Reading a Helical Binder's Grip on a STAS Domain

An isoleucine in the middle of a surface helix is the landmark of this site: four side chains of the starting binder lean on it, from two different helices. It belongs to a STAS domain-containing protein from Acidihalobacter, and the binder is a 69-residue minibinder. Everything here, structure and outcome alike, comes from a model; no effect has been checked by experiment.

The target's sequence is: MSAFLVRRDADGILHLQGELVARDLPGFLECLAAELQADVMGNITLDLAELDLLDATAVIGLLERLRGLADSGRTVVVRHAPQNLAHSLYRVGALSHPGLQLVEPREEEPYG

The starting binder, the first incumbent, is: SMYQELIDYLLEASKLSIAFFLYKNGHTELIEKVWDRFDKFDDENPEPTLQEVIDFTKSTIKFVKEALN

Structure prediction before any mutation:
């Protein structure tokens, strides 16, 4: 039973969806890796509008994967990142990973 | 100030460096504890000095080191 979905749309944008905790992370990253191996020669565009990262391990694991993709020389565009991920990307991502771009991060968590 | 921005960068880089180390070594519960320590430090120290960041980071590394023993 899956707490997440990785879906490629007609424009090639990968939509990452679900509520992730540490337990879900290995399966999620495997699904993401599979989609990226299919046929990606240029920019990678990820849409995180429907993705919530519920613990620090989920945040750091996804950040590690994004950093790795950017280090391989590919441009990685992250759209609508939840704030806990966007915060880390903004502060250190721009200086350490020039191929990693943050676009229109989400403004706040759904409930406060 | 530009100097405070650099200190804030150092604090975030320290958090991420420790968290990446723990992630790579499979210590997920320690990641949450380290994250919580940094959140509390941020709440209590909105404009920390360099020395305060250094002292806090060293105490957090000691905490991790002792937890891994």
């Amino acid at each position: 039973m899956s707490a997440f979905l990785v879906r490629r749309d007609a424009d090639g944008i990968l939509h990452l969806q679900g509520e992730l905790v540490a337990r879900d992370l290995p399966g999620f990253l495997e699904c993401l890796a599979a989609e990226l191996q299919a046929d990606v020669m240029g920019n990678i565009t990820l849409d995180l509008a429907e993705l919530d990262l519920l613990d620090a391990t989920a945040v750091i694991g996804l950040l590690e994967r994004l950093r790795g993709l950017a280090d391989s020389g590919r441009t990685v565009v992250v759209r609508h990142a939840p704030q806990n991920l966007a915060h880390s990307l903004y502060r250190v991502g721009a200086l350490s990973h020039p191929g990693l771009q943050l676009v229109e991060p989400r403004e706040e968590e759904p409930y406060g | 100030s530009m100097y405070q921005e650099l200190i804030d960068y150092l604090l975030e880089a320290s958090k991420l460096s420790i968290a990446f180390f723990l992630y790579k070594n499979g210590h997920t519960e320690l990641i949450e504890k380290v994250w919580d320590r940094f959140d509390k430090f941020d709440d209590e120290n909105p404009e920390p000095t360099l020395q305060e960041v250094i002292d806090f980071t060293k105490s957090t590394i000691k905490f991790v080191k002792e937890a891994l023993n």

The landmark is the target's I60. Binder residues A19, F20 and Y23 on helix 1 and I31 on helix 2 all reach it. Around this greasy centre lie polar and charged target residues: D55 and T57 on one side, E64 and R67 on another, S88 and R91 on a neighbouring helix. Each variant below is compared with the incumbent of the moment.

Would Y23V likely compromise the hold of the binder on the target? In the incumbent, Y23 on helix 1 touches the target's L25, T57, I60, G61 and E64. Yes, it is predicted to compromise it severely, and the incumbent stays. The model no longer places V23 with confidence, so no new contacts can be read. Probably valine is too small to fill the space of a tyrosine ring.

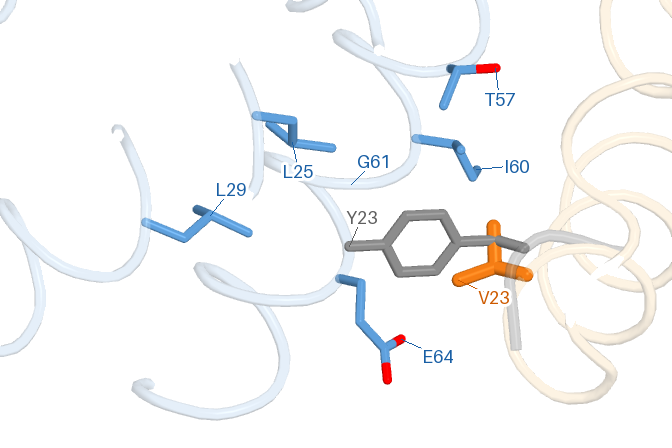
Close-up of Y23V laid onto the earlier design's pose, with the old side chain gray, the new one orange, and the target's L25, L29, T57, I60, G61 and E64 blue. Dashes in these pictures mark polar contacts in a single prediction; some don't hold up in repeat predictions, and the text doesn't count them.

Classify the effect of L16M on binding to the target as increased, decreased, or unchanged. L16, also on helix 1, rests against the target's L63, S88 and V92. Decreased, by prediction, so L16 stays. M16 meets I60 and V92 instead, giving up L63 and S88. Elsewhere, Y9 loses L95, E12 loses its H-bond to S88, and I31 loses I60. Methionine is greasy too, but its longer, more flexible chain may fit less snugly.

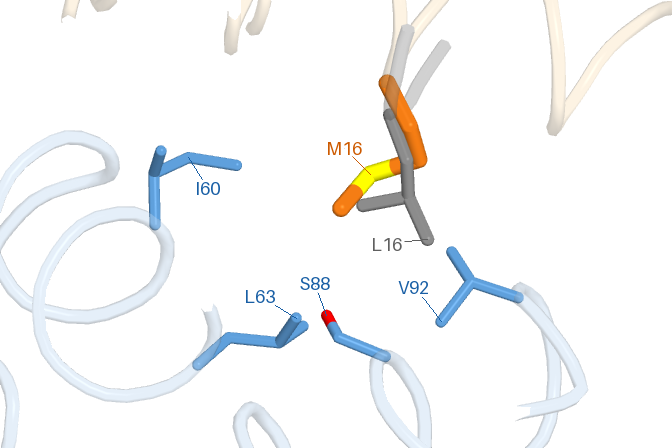
Close-up of L16M with the target's I60, L63, S88 and V92.

Say whether Y9W + Y23I + T28N + E32H raises binding. Y9 touches the target's R91 and L95; Y23 has the broad contacts already described; T28, at the start of helix 2, meets T57. E32, further along helix 2, touches D55 and A56 and H-bonds to the backbone of A56 and T57, despite sitting near D55's like charge. It doesn't; it is predicted to lower it greatly, and none of the four is kept. All four new side chains lack a reliable placement. The blame can't be divided, though losing the tyrosine ring at 23 is a reasonable suspect, since Y23V alone was costly.

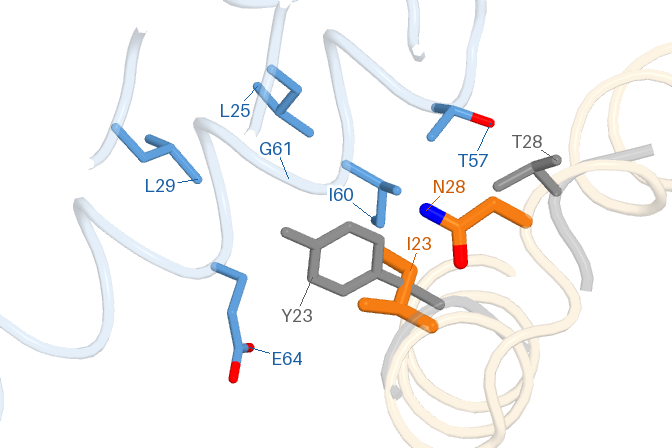
Close-up of Y23I and T28N laid onto the earlier design's pose, with the target's L25, L29, T57, I60, G61 and E64.

Does E32W confer improved recognition of the target? The glutamate being replaced is the one that H-bonds to the backbone of the target's A56 and T57. No, recognition is expected to worsen greatly, and E32 remains. The model finds no dependable position for W32. A likely reason is that the bulky, mostly greasy tryptophan cannot replace the carboxylate's H-bonds.

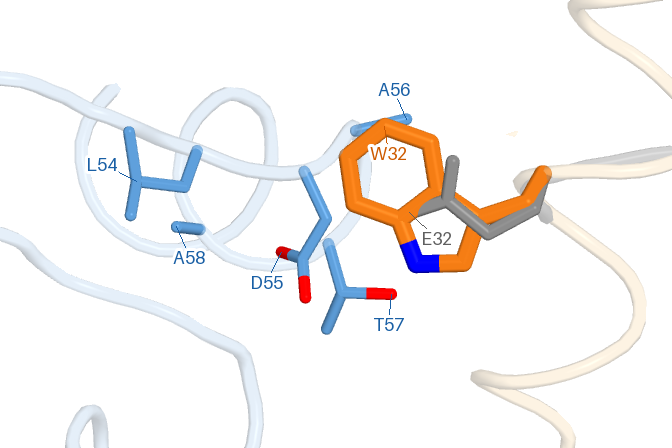
Close-up of E32W laid onto the earlier design's pose, with the target's L54, D55, A56, T57 and A58.

Would L16F + A19R + F20M + I31K be considered an affinity-maturing change? L16 lies on L63, S88 and V92; A19 on I60; F20 on I60, L63, E64 and R67; I31 on A56, T57 and I60. No, it is predicted to erode affinity heavily, and the incumbent is unchanged. None of the new side chains is placed with confidence. Two of the changes put positive charges beside greasy I60, which may hurt, but the variant can't show which change matters most.

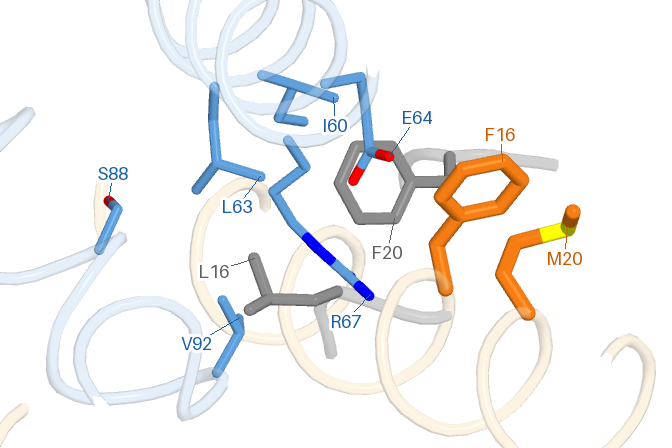
Close-up of L16F and F20M with the target's I60, L63, E64, R67, S88 and V92.

I would be grateful to learn whether the F20H variant is expected to keep, gain or lose binding to the target. F20 spans greasy I60 and L63 as well as charged E64 and R67. It is likely to lose binding, so F20 stays. H20 has no trustworthy placement. Histidine keeps an aromatic ring, but a smaller and more polar one, probably less at home against I60 and L63.

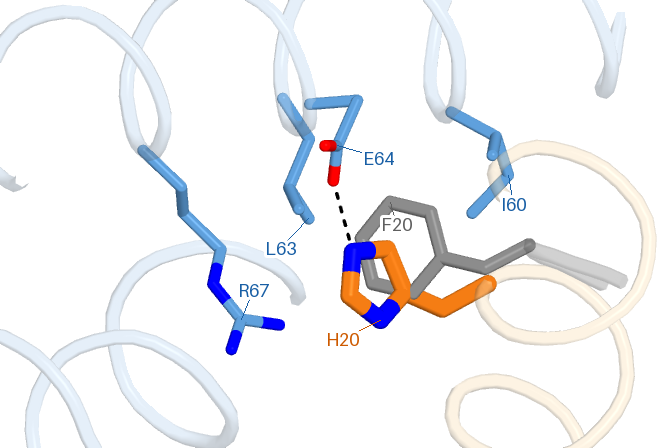
Close-up of F20H with the target's I60, L63, E64 and R67.

Would K58E likely compromise the hold of the binder on the target? K58 is on helix 3 and has no steady contact with the target. Unlikely; the hold is predicted to stay about the same, and the change is not carried forward. E58 makes no steady contact either, so even a reversal of charge seems to matter little this far from the interface.

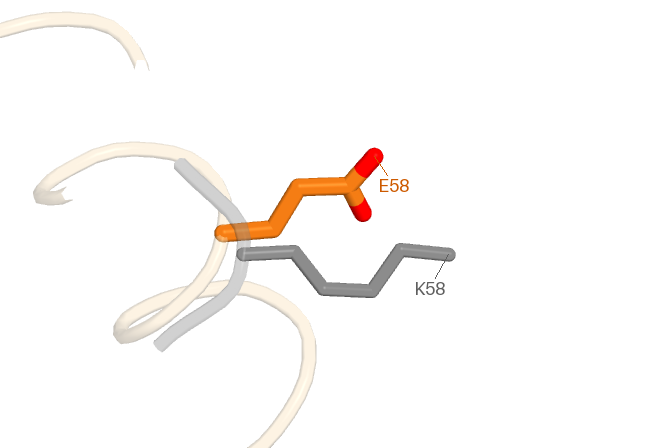
Close-up of K58E, with no target residue close enough to be drawn.

Classify the effect of L16D on binding to the target as increased, decreased, or unchanged. The leucine is again the one against L63, S88 and V92. Decreased, and by a large margin in the model; L16 stays. D16 can't be placed reliably. A short, charged side chain is probably a poor partner for L63 and V92.

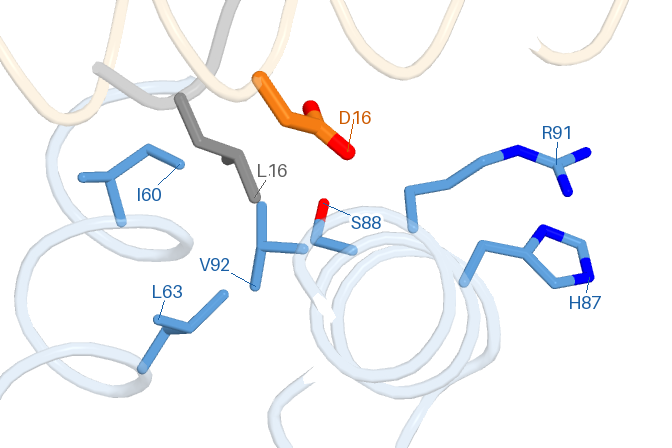
Close-up of L16D with the target's I60, L63, H87, S88, R91 and V92.

Say whether I31V raises binding. I31 touches the target's A56, T57 and I60. It doesn't; binding is predicted to be about flat, and the incumbent keeps I31. V31 holds on to A56 alone. Valine is one carbon smaller but just as greasy, which may be why the lost contacts cost so little.

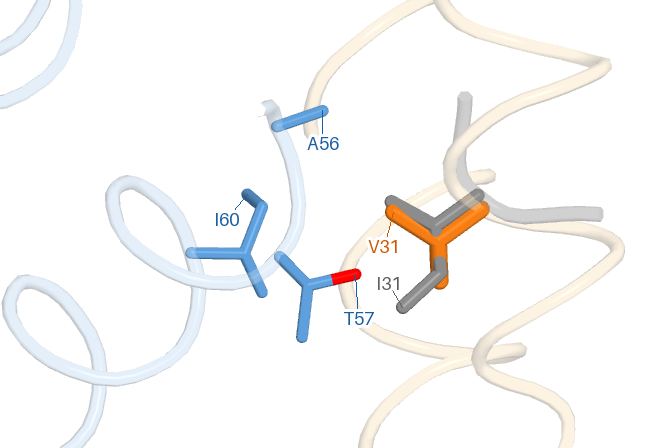
Close-up of I31V with the target's A56, T57 and I60.

Does D8N + A19L + I31V + D42E confer improved recognition of the target? D8 only grazes R91, A19 sits on I60, I31 covers A56, T57 and I60, and D42, late in helix 2, has no steady contact. Yes, recognition is predicted to improve greatly, and all four changes enter the incumbent. N8 still grazes R91, L19 still meets I60, V31 keeps A56 and T57, and E42 comes lightly against H87. A larger greasy side chain on I60 may help, but only I31V has been seen alone, where it was neutral; the gain can't be assigned among the others.

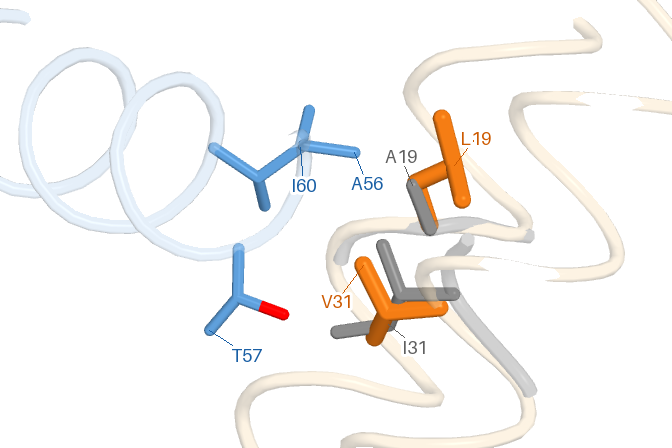
Close-up of I31V and A19L with the target's A56, T57 and I60.

Would T28E be considered an affinity-maturing change? T28 touches the target's T57. No, it is predicted to erode affinity, and T28 stays. E28 still touches T57, so the contacts don't explain the loss. Perhaps a charged side chain is costlier to settle there than a small, neutral one.

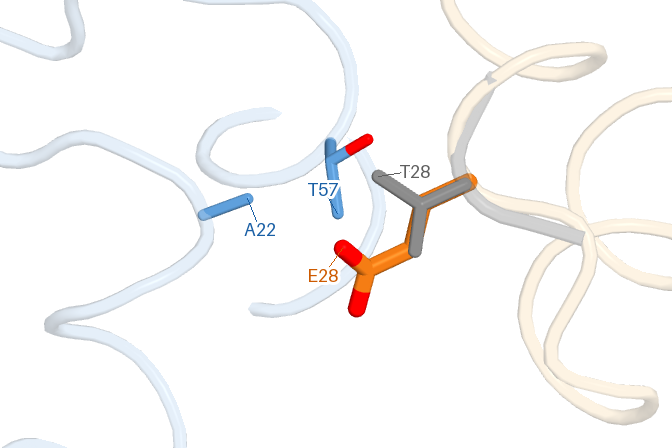
Close-up of T28E with the target's A22 and T57.

I would be grateful to learn whether the Y9S + A13I + E32N + K40D variant is expected to keep, gain or lose binding to the target. In the current incumbent Y9 touches L95 and H-bonds to S96, while E32 touches D55 and A56 and H-bonds to T57 and to the backbone of A56 and T57. A13 and K40 have no steady contact. It is likely to lose binding, and none of the four is kept. S9 only skims R91 and L95, I13 gains L95, N32 keeps its H-bonds to T57 and that residue's backbone but not its other contacts, and D40 touches nothing steadily. The shorter side chains at 9 and 32 may reach less, though the changes came together.

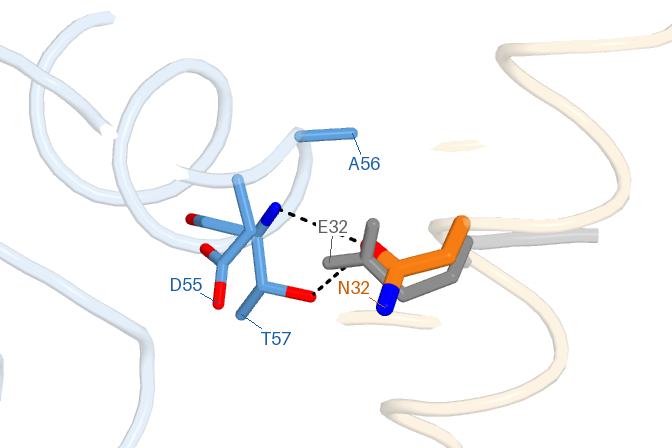
Close-up of E32N with the target's D55, A56 and T57.

Would E12Q + L19T + V31S + E42D likely compromise the hold of the binder on the target? E12 H-bonds to S88 and lies against S88 and R91; L19 meets I60; V31 meets A56 and T57; E42 grazes H87. Yes, a severe loss is predicted, and the incumbent stands. No new side chain is confidently placed. The variant gives up a negative charge near R91 and two greasy side chains at once, and any of these could contribute.

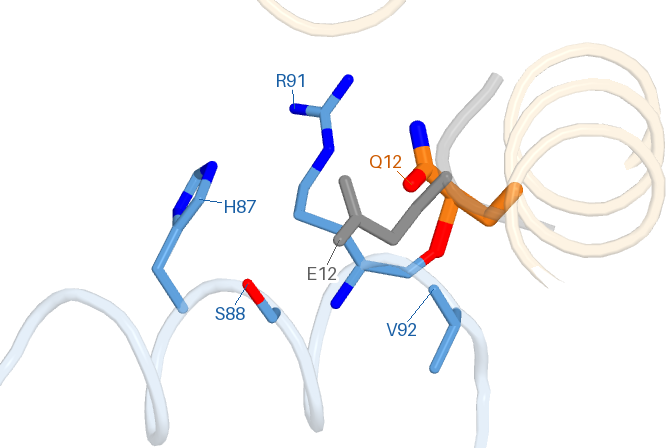
Close-up of E12Q with the target's H87, S88, R91 and V92.

Classify the effect of E42Q on binding to the target as increased, decreased, or unchanged. E42's only contact is its light touch on H87. Unchanged, or nearly so, by prediction, and E42 stays. Q42 has no steady contact, and such a slight touch was probably worth little.

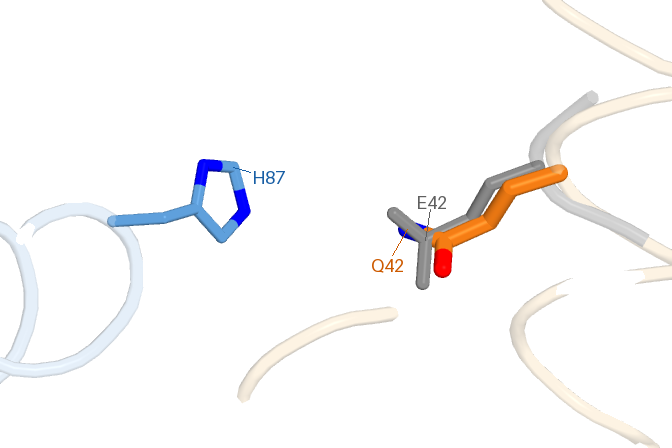
Close-up of E42Q with the target's H87.

Say whether D39Q raises binding. D39, on helix 2, has no steady contact with the target. It does, according to the model, and D39Q joins the incumbent. Q39 touches nothing steadily either, but E42 now forms a salt bridge with R91. Removing a nearby negative charge may let E42 settle differently, though the contacts don't show how.

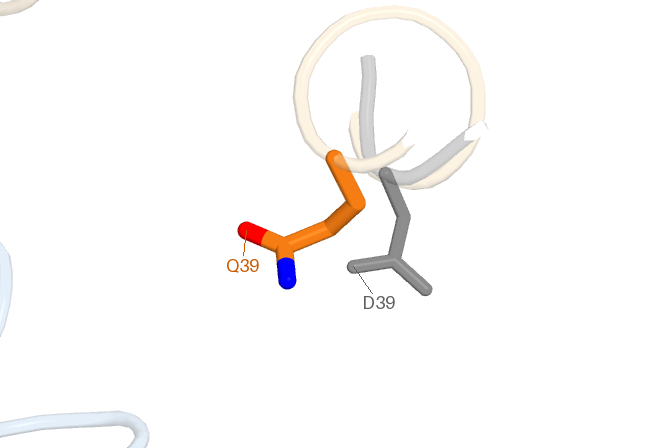
Close-up of D39Q, with no target residue close enough to be drawn.

Does L10I confer improved recognition of the target? L10 is on helix 1, without steady contact. No; recognition is predicted to be essentially unaffected, and L10 stays. I10 also makes no steady contact, and the two side chains are alike in size and greasiness.

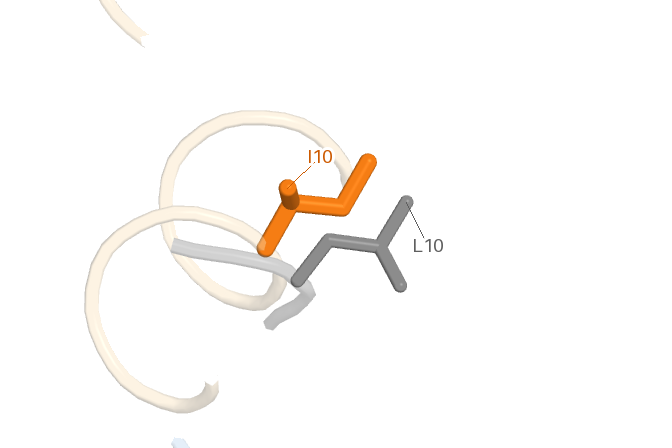
Close-up of L10I, with no target residue close enough to be drawn.

The best design is therefore the incumbent carrying D8N, A19L, I31V, D39Q and D42E, predicted to bind far better than the start: SMYQELINYLLEASKLSILFFLYKNGHTELVEKVWDRFQKFEDENPEPTLQEVIDFTKSTIKFVKEALN

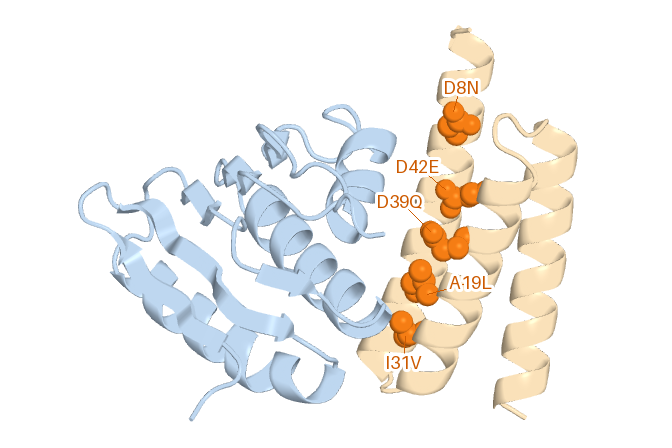
The whole final complex, target pale blue and binder pale orange, with the side chains that differ from the start as orange spheres.

What does this target want from a binder? Around I60 and L63, the predictions favor a well-filled greasy surface. Position 23 wants its tyrosine, since valine alone is costly. Position 20 wants phenylalanine rather than histidine, and position 16 wants leucine, with methionine worse and aspartate far worse. Position 31 accepts isoleucine or valine; lysine and serine appeared only in losing groups. Leucine at 19 belongs to a winning group, so its own share is unproven.

Beside D55, A56 and T57, the predictions favor glutamate at 32, whose H-bonds seem to outweigh the nearby like charge; tryptophan there is to be avoided. Position 28 does better with threonine than with glutamate. Near S88 and R91, glutamate at 12 and tyrosine at 9 look worth keeping, but their replacements were tried only in company. Glutamate at 42 pairs with R91 in the final model, yet its value there is untested, because E42Q came before that salt bridge formed. Positions away from the interface, such as 10 and 58, tolerate change, but D39Q is a reminder that a residue without contacts can still matter.